The target is odorant binding protein 23 from Cucujiformia.

Target sequence: MKYFPHLCLCLIFFELSEAAMSEAQLKAAVKLVRNMCQPKSKATNEDIEKMHHGDWNIDRTAMCYMHCALNSNKLITKENVFNRDYAITLAEKNLPTALKTASIEAANLCKDSAKTLDDKCVAAYEISKCLYESNPEKYFLP

Starting minibinder: SFEDLPVDERYQVLYQAFVALMRYLNAVEKSSLSEEEKEEKKEEIKRKVRAIIRILESKGKDERGRLFKKDLEEFLKKV

In silico complex, binder last:
């Protein structure tokens, strides 16, 4: 018989939980990532909104913002490659049902999307743009 | 220790802790626990979120920490 002790660190070990985030919880997590990454990168609100509307003609600061955002969830490696397998794991465990299938399909389509491996910001831009173009209506990155 | 981490890793650790607490809240709300047991678990979650806030008050005084703290305070009002 298993039981879970009441400690702050033990919540990290509750990976057996099958409960995904609700849509409201995902929105809160996305906002938090934006608040962590936008001040660091100095990306403008304009460039972030352009990406959400399919205009990927953005400044480098927004590319570095996308690196910070992908890195916050371990979706880009130290080698600047899209971590497709972990993206699928997160989609299965964390995403609300409405986003799971589209996100897994996008992850598979974008497994090799990072081409500029010597520039983490450009690599993150390439990954993020691929994820958007795979399904613009289901794109939810910060 | 946590204080020895580079600043980006400190925020990443706190972010991941908060995501785990949100997932746990959802698991508690969907569980077959009694309403009394659910309320007890929600109070545990709130205490842990307040612990993250206290860490931010002492070690997250830059703009990222201030915004993170504000987001956690909004979460607490809704739980």
């Amino acid at each position: 018989m298993k039981y879970f002790p009441h400690l702050c660190l033990c919540l990290i070990f509750f990976e057996l939980s099958e409960a995904a985030m609700s849509e409201a919880q995902l929105k809160a997590a996305v906002k938090l990532v934006r608040n962590m990454c936008q001040p660091k990168s100095k990306a403008t609100n304009e460039d972030i909104e352009k990406m959400h509307h399919g205009d990927w003609n953005i400044d480098r600061t927004a590319m570095c913002y996308m690196h910070c955002a992908l890195n916050s969830n371990k979706l880009i490696t130290k080698e600047n490659v899209f971590n497709r397998d972990y993206a699928i794991t997160l989609a299965e465990k964390n995403l609300p049902t409405a986003l799971k299938t589209a996100s897994i399909e996008a992850a598979n389509l974008c497994k090799d999307s990072a081409k500029t491996l010597d520039d983490k910001c450009v690599a993150a831009y390439e990954i993020s743009k691929c994820l958007y173009e795979s399904n613009p209506e289901k794109y939810f990155l910060p | 220790s946590f204080e020895d981490l580079p600043v980006d890793e400190r925020y990443q650790v706190l972010y991941q802790a908060f995501v785990a607490l949100m997932r746990y809240l959802n698991a508690v709300e969907k569980s077959s626990l009694s309403e009394e047991e659910k309320e007890e678990k929600k109070e545990e979650i709130k205490r842990k979120v307040r612990a993250i806030i206290r860490i931010l008050e002492s070690k997250g005084k830059d703009e990222r920490g201030r915004l993170f703290k504000k987001d956690l305070e909004e979460f607490l009002k809704k739980v």

All structures and outcomes here are a model's predictions, plausible but untested by experiment.

## Candidate 1

Binder Leu25 grazes target Gln25, Asn26 hydrogen-bonds to the backbone of target Ala20, and Leu67 rests on target Asn35. What follows from changing Leu25 to Asn, Asn26 to Gln and Leu67 to Thr?

The predicted loss is large. The model cannot place this binder reliably, so no new contacts can be read. Asparagine and threonine suit helices less well than leucine, which may contribute.

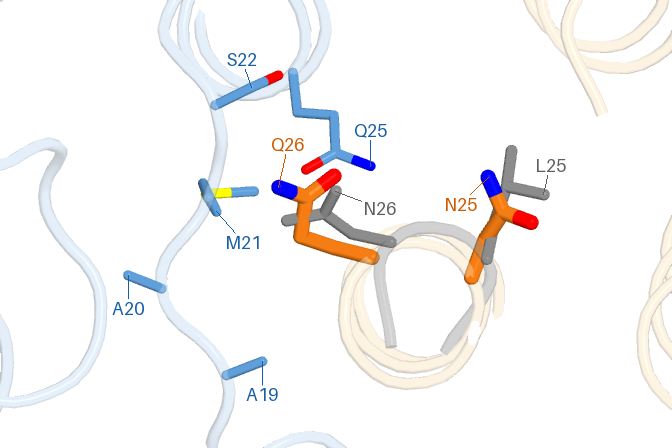
Binder Asn26 to Gln and Leu25 to Asn, with old side chains gray, new ones orange, and target residues, including Ala20 and Gln25, blue. Dashes in these pictures mark polar contacts in a single prediction; a bond that most other predictions lack is treated as absent in the text.

## Candidate 2

Binder Asp8 forms a salt bridge with target Lys40, and Tyr11 brushes target Met36. Binder Tyr15 lies against target Leu32, Val33, Met36 and Asn73, hydrogen-bonding to the last. How do Asp8 to Gln, Tyr11 to Leu and Tyr15 to Gln fare?

They come out behind in the prediction. Gln8 hydrogen-bonds to target Lys40 and Leu11 meets target Met36, but Gln15 gives up target Val33 and Asn73. Losing the ring, the charge pair or both may be responsible.

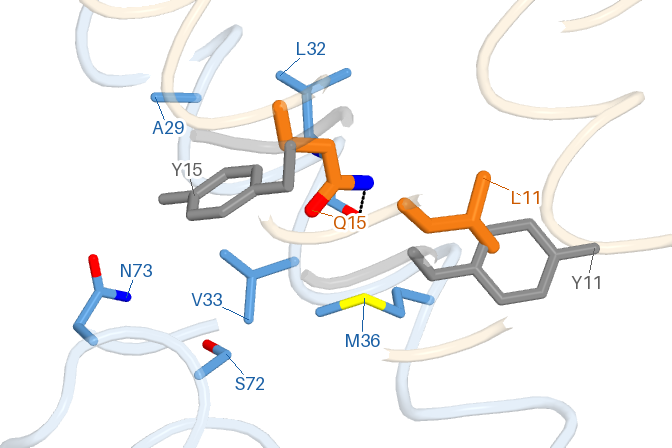
Binder Tyr15 to Gln and Tyr11 to Leu, with target Leu32, Val33, Met36 and Asn73.

## Candidate 3

Binder Met22 sits against target Gln25 and Ala29, while Ala27 skims target Ser17 and Ala19. What happens with Met22 to Leu and Ala27 to Ser?

Predicted binding is about the same, and neither replacement is kept. Leu22 contacts target Met21 and Gln25, and Ser27 only grazes target Ala19. One hydrophobic side chain seems to stand in for another.

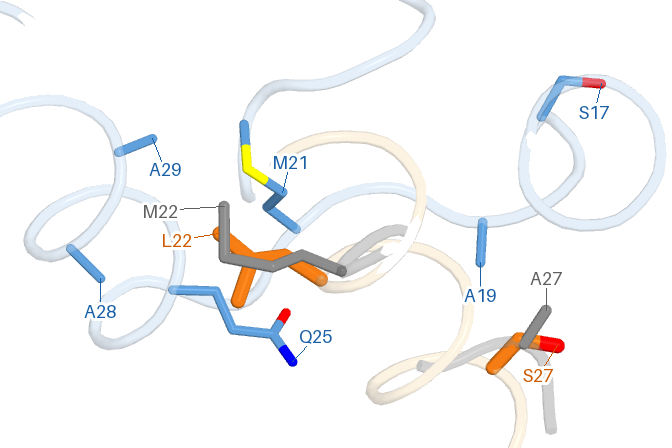
Binder Met22 to Leu and Ala27 to Ser, with target Ala19, Met21 and Gln25.

## Candidate 4

Binder Tyr15 and Phe68 both touch target Leu32, while Asp71 pairs with target Lys31 and hydrogen-bonds to target Asn35. What do Tyr15 to Lys, Phe68 to Gln and Asp71 to Lys do?

They are predicted to destabilize the complex severely, leaving no trustworthy binding arrangement. Plausible causes are polar groups replacing rings on a hydrophobic patch, and repulsion from target Lys31.

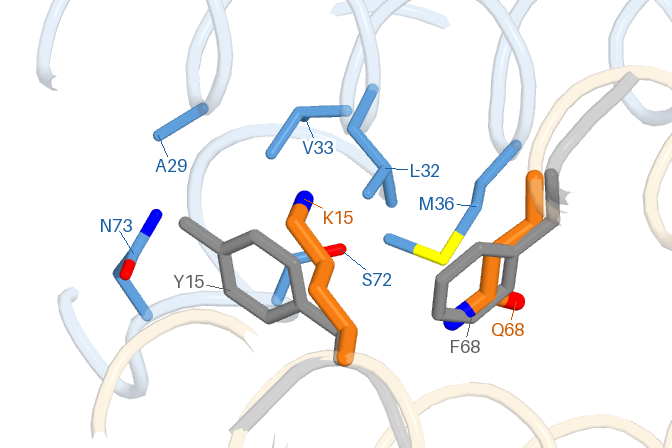
Binder Tyr15 to Lys and Phe68 to Gln, overlaid on the earlier design's pose, with target Leu32 and Met36.

## Candidate 5

Binder Phe18, in the first helix, leans on target Leu32, while Lys41, in the second, has no lasting target contact. Does changing Phe18 to His and Lys41 to Gln matter?

The candidate is predicted to bind far worse. His18 still reaches target Leu32, but binder Phe68 no longer does. The smaller, more polar ring probably supports this hydrophobic cluster poorly, though its effect is not isolated.

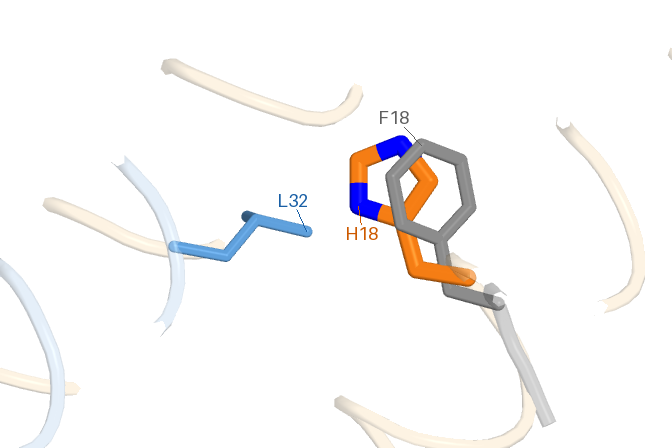
Binder Phe18 to His, with target Leu32.

## Candidate 6

Binder Asp8 pairs with target Lys40, Asn26 bonds to the backbone of target Ala20, and Lys48 touches target Leu11. What comes of Asp8 to Glu, Asn26 to Leu and Lys48 to Arg?

The predicted effect is strongly negative. Glu8 keeps the salt bridge, Leu26 trades the hydrogen bond for contact with target Met21, Ser22 and Gln25, and Arg48 merely brushes target Phe4. Binder Tyr15 also loses its packing against target Asn73. Several small disruptions may add up.

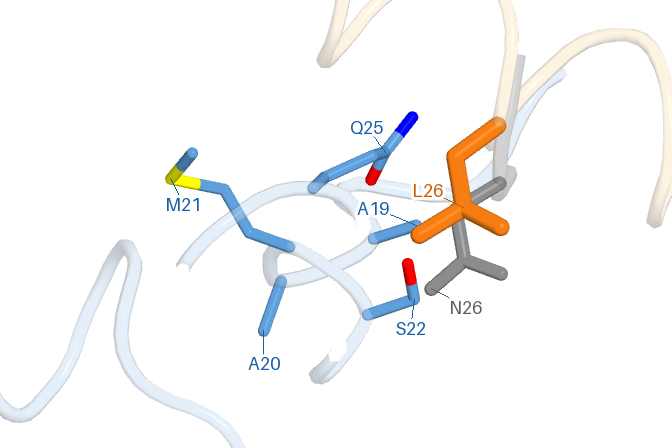
Binder Asn26 to Leu, with target Ala20, Met21, Ser22 and Gln25.

## Candidate 7

Binder Asp8 bridges to target Lys40, whereas Glu74 has no regular target partner. How does the design respond to Asp8 to Trp and Glu74 to Asp?

The result is a predicted loss. Trp8 settles against target Met36, Cys68 and Ser72, and Asp74 grazes target Lys31. The added packing apparently does not repay the missing salt bridge.

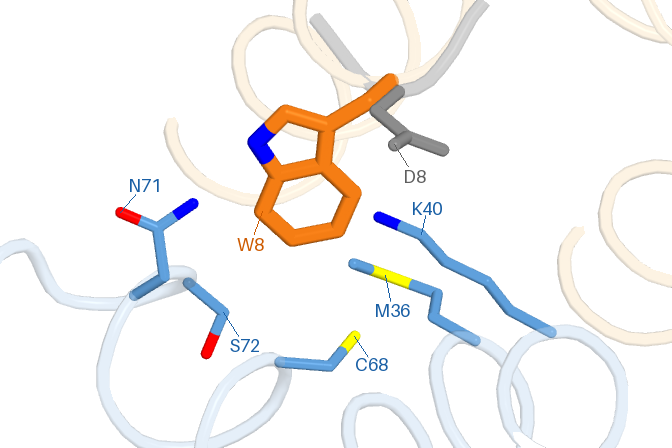
Binder Asp8 to Trp, with target Met36, Lys40, Cys68 and Ser72.

## Candidate 8

Binder Gln12 and Gln16 hydrogen-bond to the backbone of target Asn71 and Ser72, respectively. What is the effect of Gln12 to Leu and Gln16 to Trp?

The prediction hardly moves, so both glutamines stay. Leu12 rests on target Ser72, while Trp16 preserves the backbone bond and touches target Asn73. New packing may offset the bond lost at position 12.

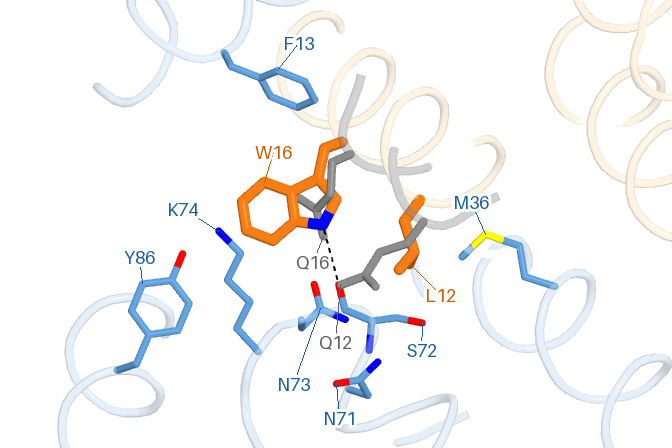
Binder Gln16 to Trp and Gln12 to Leu, with target Asn71, Ser72 and Asn73.

## Candidate 9

Binder Tyr15 spans target Leu32, Val33, Met36 and Asn73, and Phe18 joins it on Leu32. Where do Tyr15 to Met and Phe18 to Gln leave the design?

It comes out far behind in the prediction. The binder shifts, and although both new residues still touch target Leu32, Met15 loses target Asn73. Flexible chains seem to be poor substitutes for broad rings here.

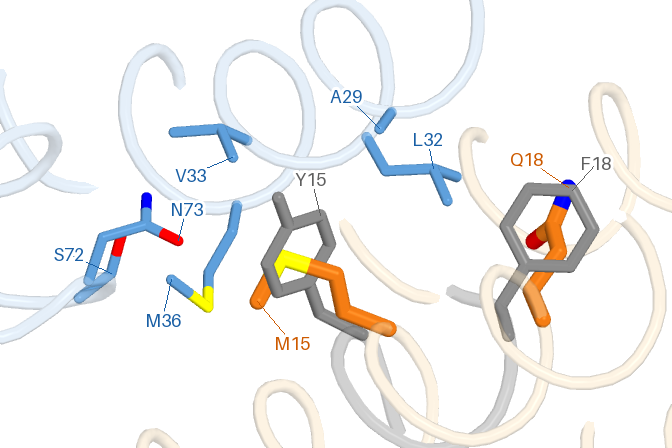
Binder Tyr15 to Met and Phe18 to Gln, with target Leu32, Val33, Met36 and Asn73.

## Candidate 10

Binder Asp8 pairs with target Lys40, Arg47 has no stable target contact, and Glu63 lies against target Pro39. What about Asp8 to Tyr, Arg47 to Gln and Glu63 to Val?

Binding is predicted to be much worse. Tyr8 touches target Lys40 and hydrogen-bonds to target Ser72 and the Cys68 backbone, while Val63 scarcely reaches target Pro39. The lost salt bridge and looser packing may outweigh the new bonds.

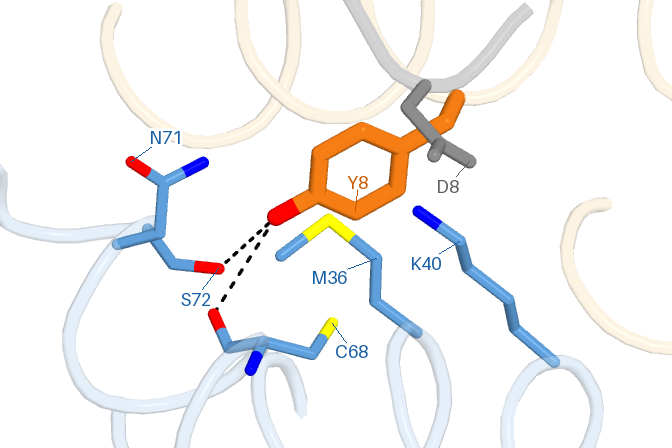
Binder Asp8 to Tyr, with target Lys40, Cys68 and Ser72.

## Candidate 11

Binder Phe18 touches target Leu32, Ala27 skims target Ser17 and Ala19, and Asp71 bonds to target Lys31 and Asn35. How do Phe18 to Tyr, Ala27 to Ser and Asp71 to Ser perform?

They are predicted to stabilize the complex, and all three carry forward in the best design so far. The binder shifts, Tyr18 stays on target Leu32, and Ser27 hydrogen-bonds to the backbone of target Glu18 and Ala19. Ser71 gives up the aspartate's bonds. Gripping the target loop may help, but Ser27 makes no such bonds in candidate 3, so no single replacement earns the credit.

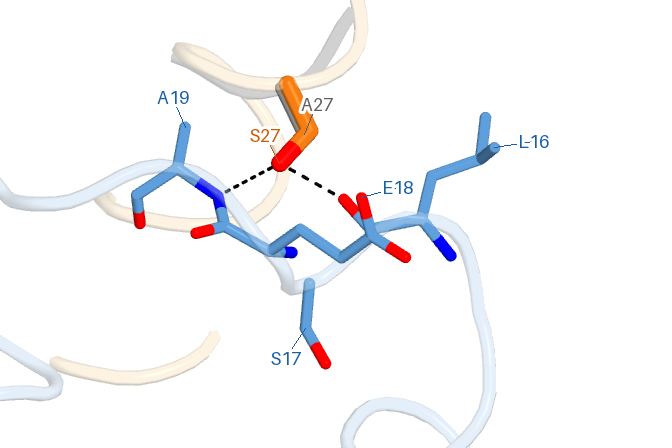
Binder Ala27 to Ser, with target Leu16, Ser17, Glu18 and Ala19.

## Candidate 12

Binder Val19 now touches target Met21, while Asn26 and Ser27 bond to the target's loop backbone. What results from Val19 to Ile, Asn26 to Gln and Ser27 to Ala?

The candidate is level with the best design so far in the prediction and is set aside. Ile19 only brushes the target, Gln26 rests on target Ala19, and Ala27 on target Leu16. Packing can apparently substitute for these hydrogen bonds.

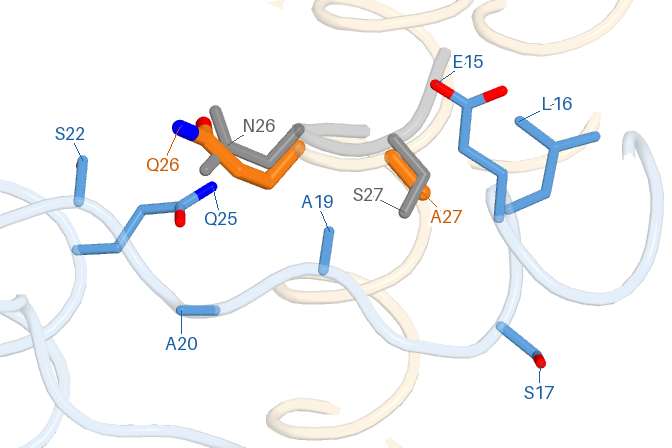
Binder Asn26 to Gln and Ser27 to Ala, with target Leu16, Ala19 and Ala20.

## Candidate 13

Binder Tyr24 lies on target Leu16, and Asn26 bonds to the backbone of target Ala20. Do Tyr24 to Lys and Asn26 to Arg make a difference?

The predicted effect is neutral, and neither is adopted. The binder shifts and Lys24 finds no lasting partner, but Arg26 retains the backbone bond and contacts target Ala19 and Ser22, perhaps compensating.

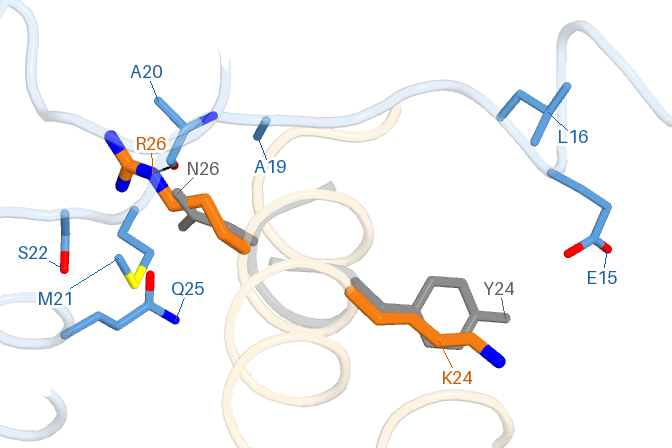
Binder Asn26 to Arg and Tyr24 to Lys, with target Leu16, Ala19, Ala20 and Ser22.

## Candidate 14

Binder Ala20 touches target Phe13, while Leu72, in the third helix, has no persistent target contact. What follows from Ala20 to Ser and Leu72 to Phe?

The pair brings a predicted gain and enters the best design so far. Ser20 still meets target Phe13, and Phe72 remains off the interface. Elsewhere, binder Met22 gains target Met21 but loses a hydrogen bond to target Gln25, and binder Gln12 moves its bond from target Asn71 to Ser72. These contacts do not clearly explain the gain.

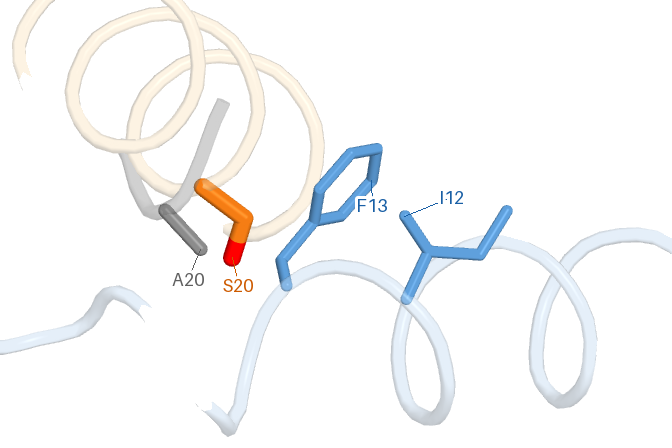
Binder Ala20 to Ser, with target Ile12 and Phe13.

## Candidate 15

Binder Glu35 and Glu37, in the second helix, do not consistently touch the target. What do Glu35 to Pro and Glu37 to Lys change?

Predicted binding is essentially unchanged, and the glutamates stay. Neither new residue engages the target, which probably explains the tolerance.

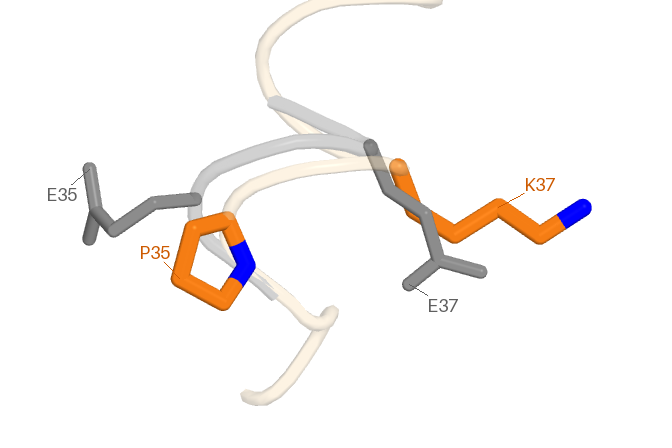
Binder Glu35 to Pro and Glu37 to Lys, with no target residue near enough to draw.

## Candidate 16

Binder Met22 contacts target Met21 and Gln25, while binder Arg10 and loop residue Gly60 lack regular target partners. How do Arg10 to Val, Met22 to Leu and Gly60 to Glu fare?

They come out about even in the prediction and are not retained. Leu22 keeps both partners, and the others gain none. As in candidate 3, leucine appears to do methionine's job.

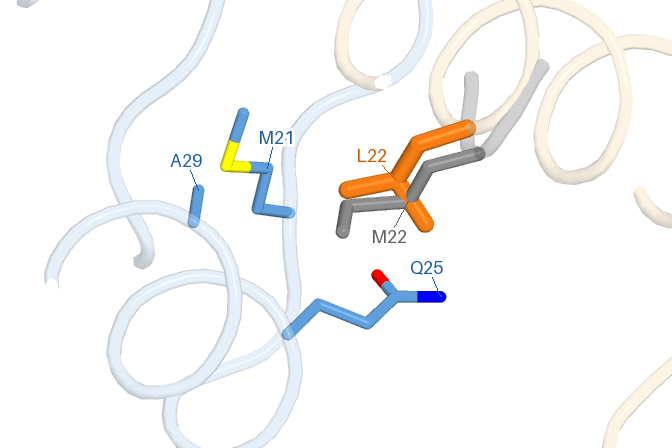
Binder Met22 to Leu, with target Met21, Gln25 and Ala29.

## Candidate 17

Binder Ala17 grazes target Leu9, and Tyr24 rests against target Ile12 and Leu16. What happens with Ala17 to Ile and Tyr24 to Asp?

There is no clear predicted gain or loss, and neither is kept. Both new residues lack lasting target contacts, suggesting that this part of the interface contributes little.

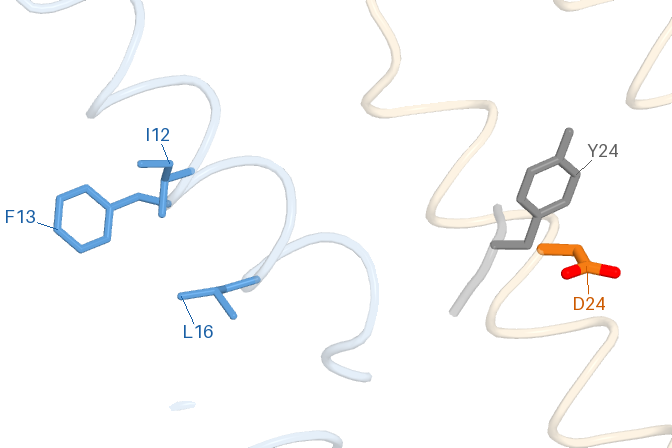
Binder Tyr24 to Asp, with target Ile12, Phe13 and Leu16.

## The final design and the target's preferences

Candidate 14 is the best overall and is predicted to bind far better than the start. It carries Phe18 to Tyr, Ala20 to Ser, Ala27 to Ser, Asp71 to Ser and Leu72 to Phe.

Final sequence: SFEDLPVDERYQVLYQAYVSLMRYLNSVEKSSLSEEEKEEKKEEIKRKVRAIIRILESKGKDERGRLFKKSFEEFLKKV

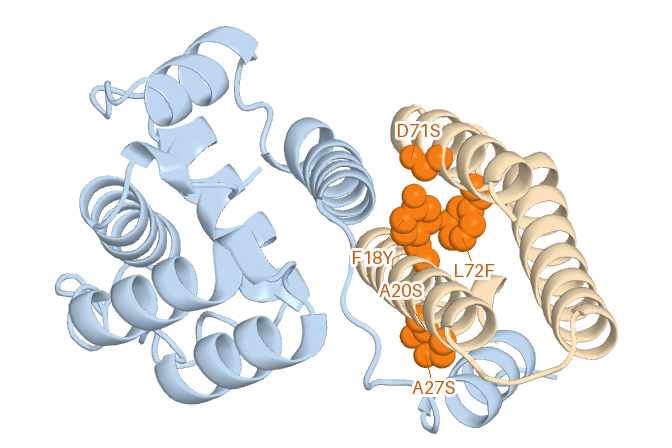
The final complex, with the target pale blue, the binder pale orange, and side chains that differ from the start as orange spheres.

The predictions favor large aromatic side chains on the target's hydrophobic patch of Leu32, Val33 and Met36. In the binder, that means tyrosine at 15, which also hydrogen-bonds to target Asn73, tyrosine or phenylalanine at 18, and phenylalanine at 68. They also favor binder Asp8 opposite target Lys40, since every candidate that gives up this salt bridge falls behind.

Around the target's loop from Leu16 to Met21, the predictions allow more freedom. Binder Arg23, never replaced, hydrogen-bonds to its backbone, as do binder Asn26 and Ser27, whose bonds seem exchangeable for packing. Binder position 22 accepts methionine or leucine, position 24 tolerates either charge, and the salt bridge at 71 appears dispensable.

Because the replacements come in groups, these preferences are inferences. They argue most consistently against replacing the binder's central rings with smaller polar or flexible side chains, and against trading the charge at position 8 for bulk.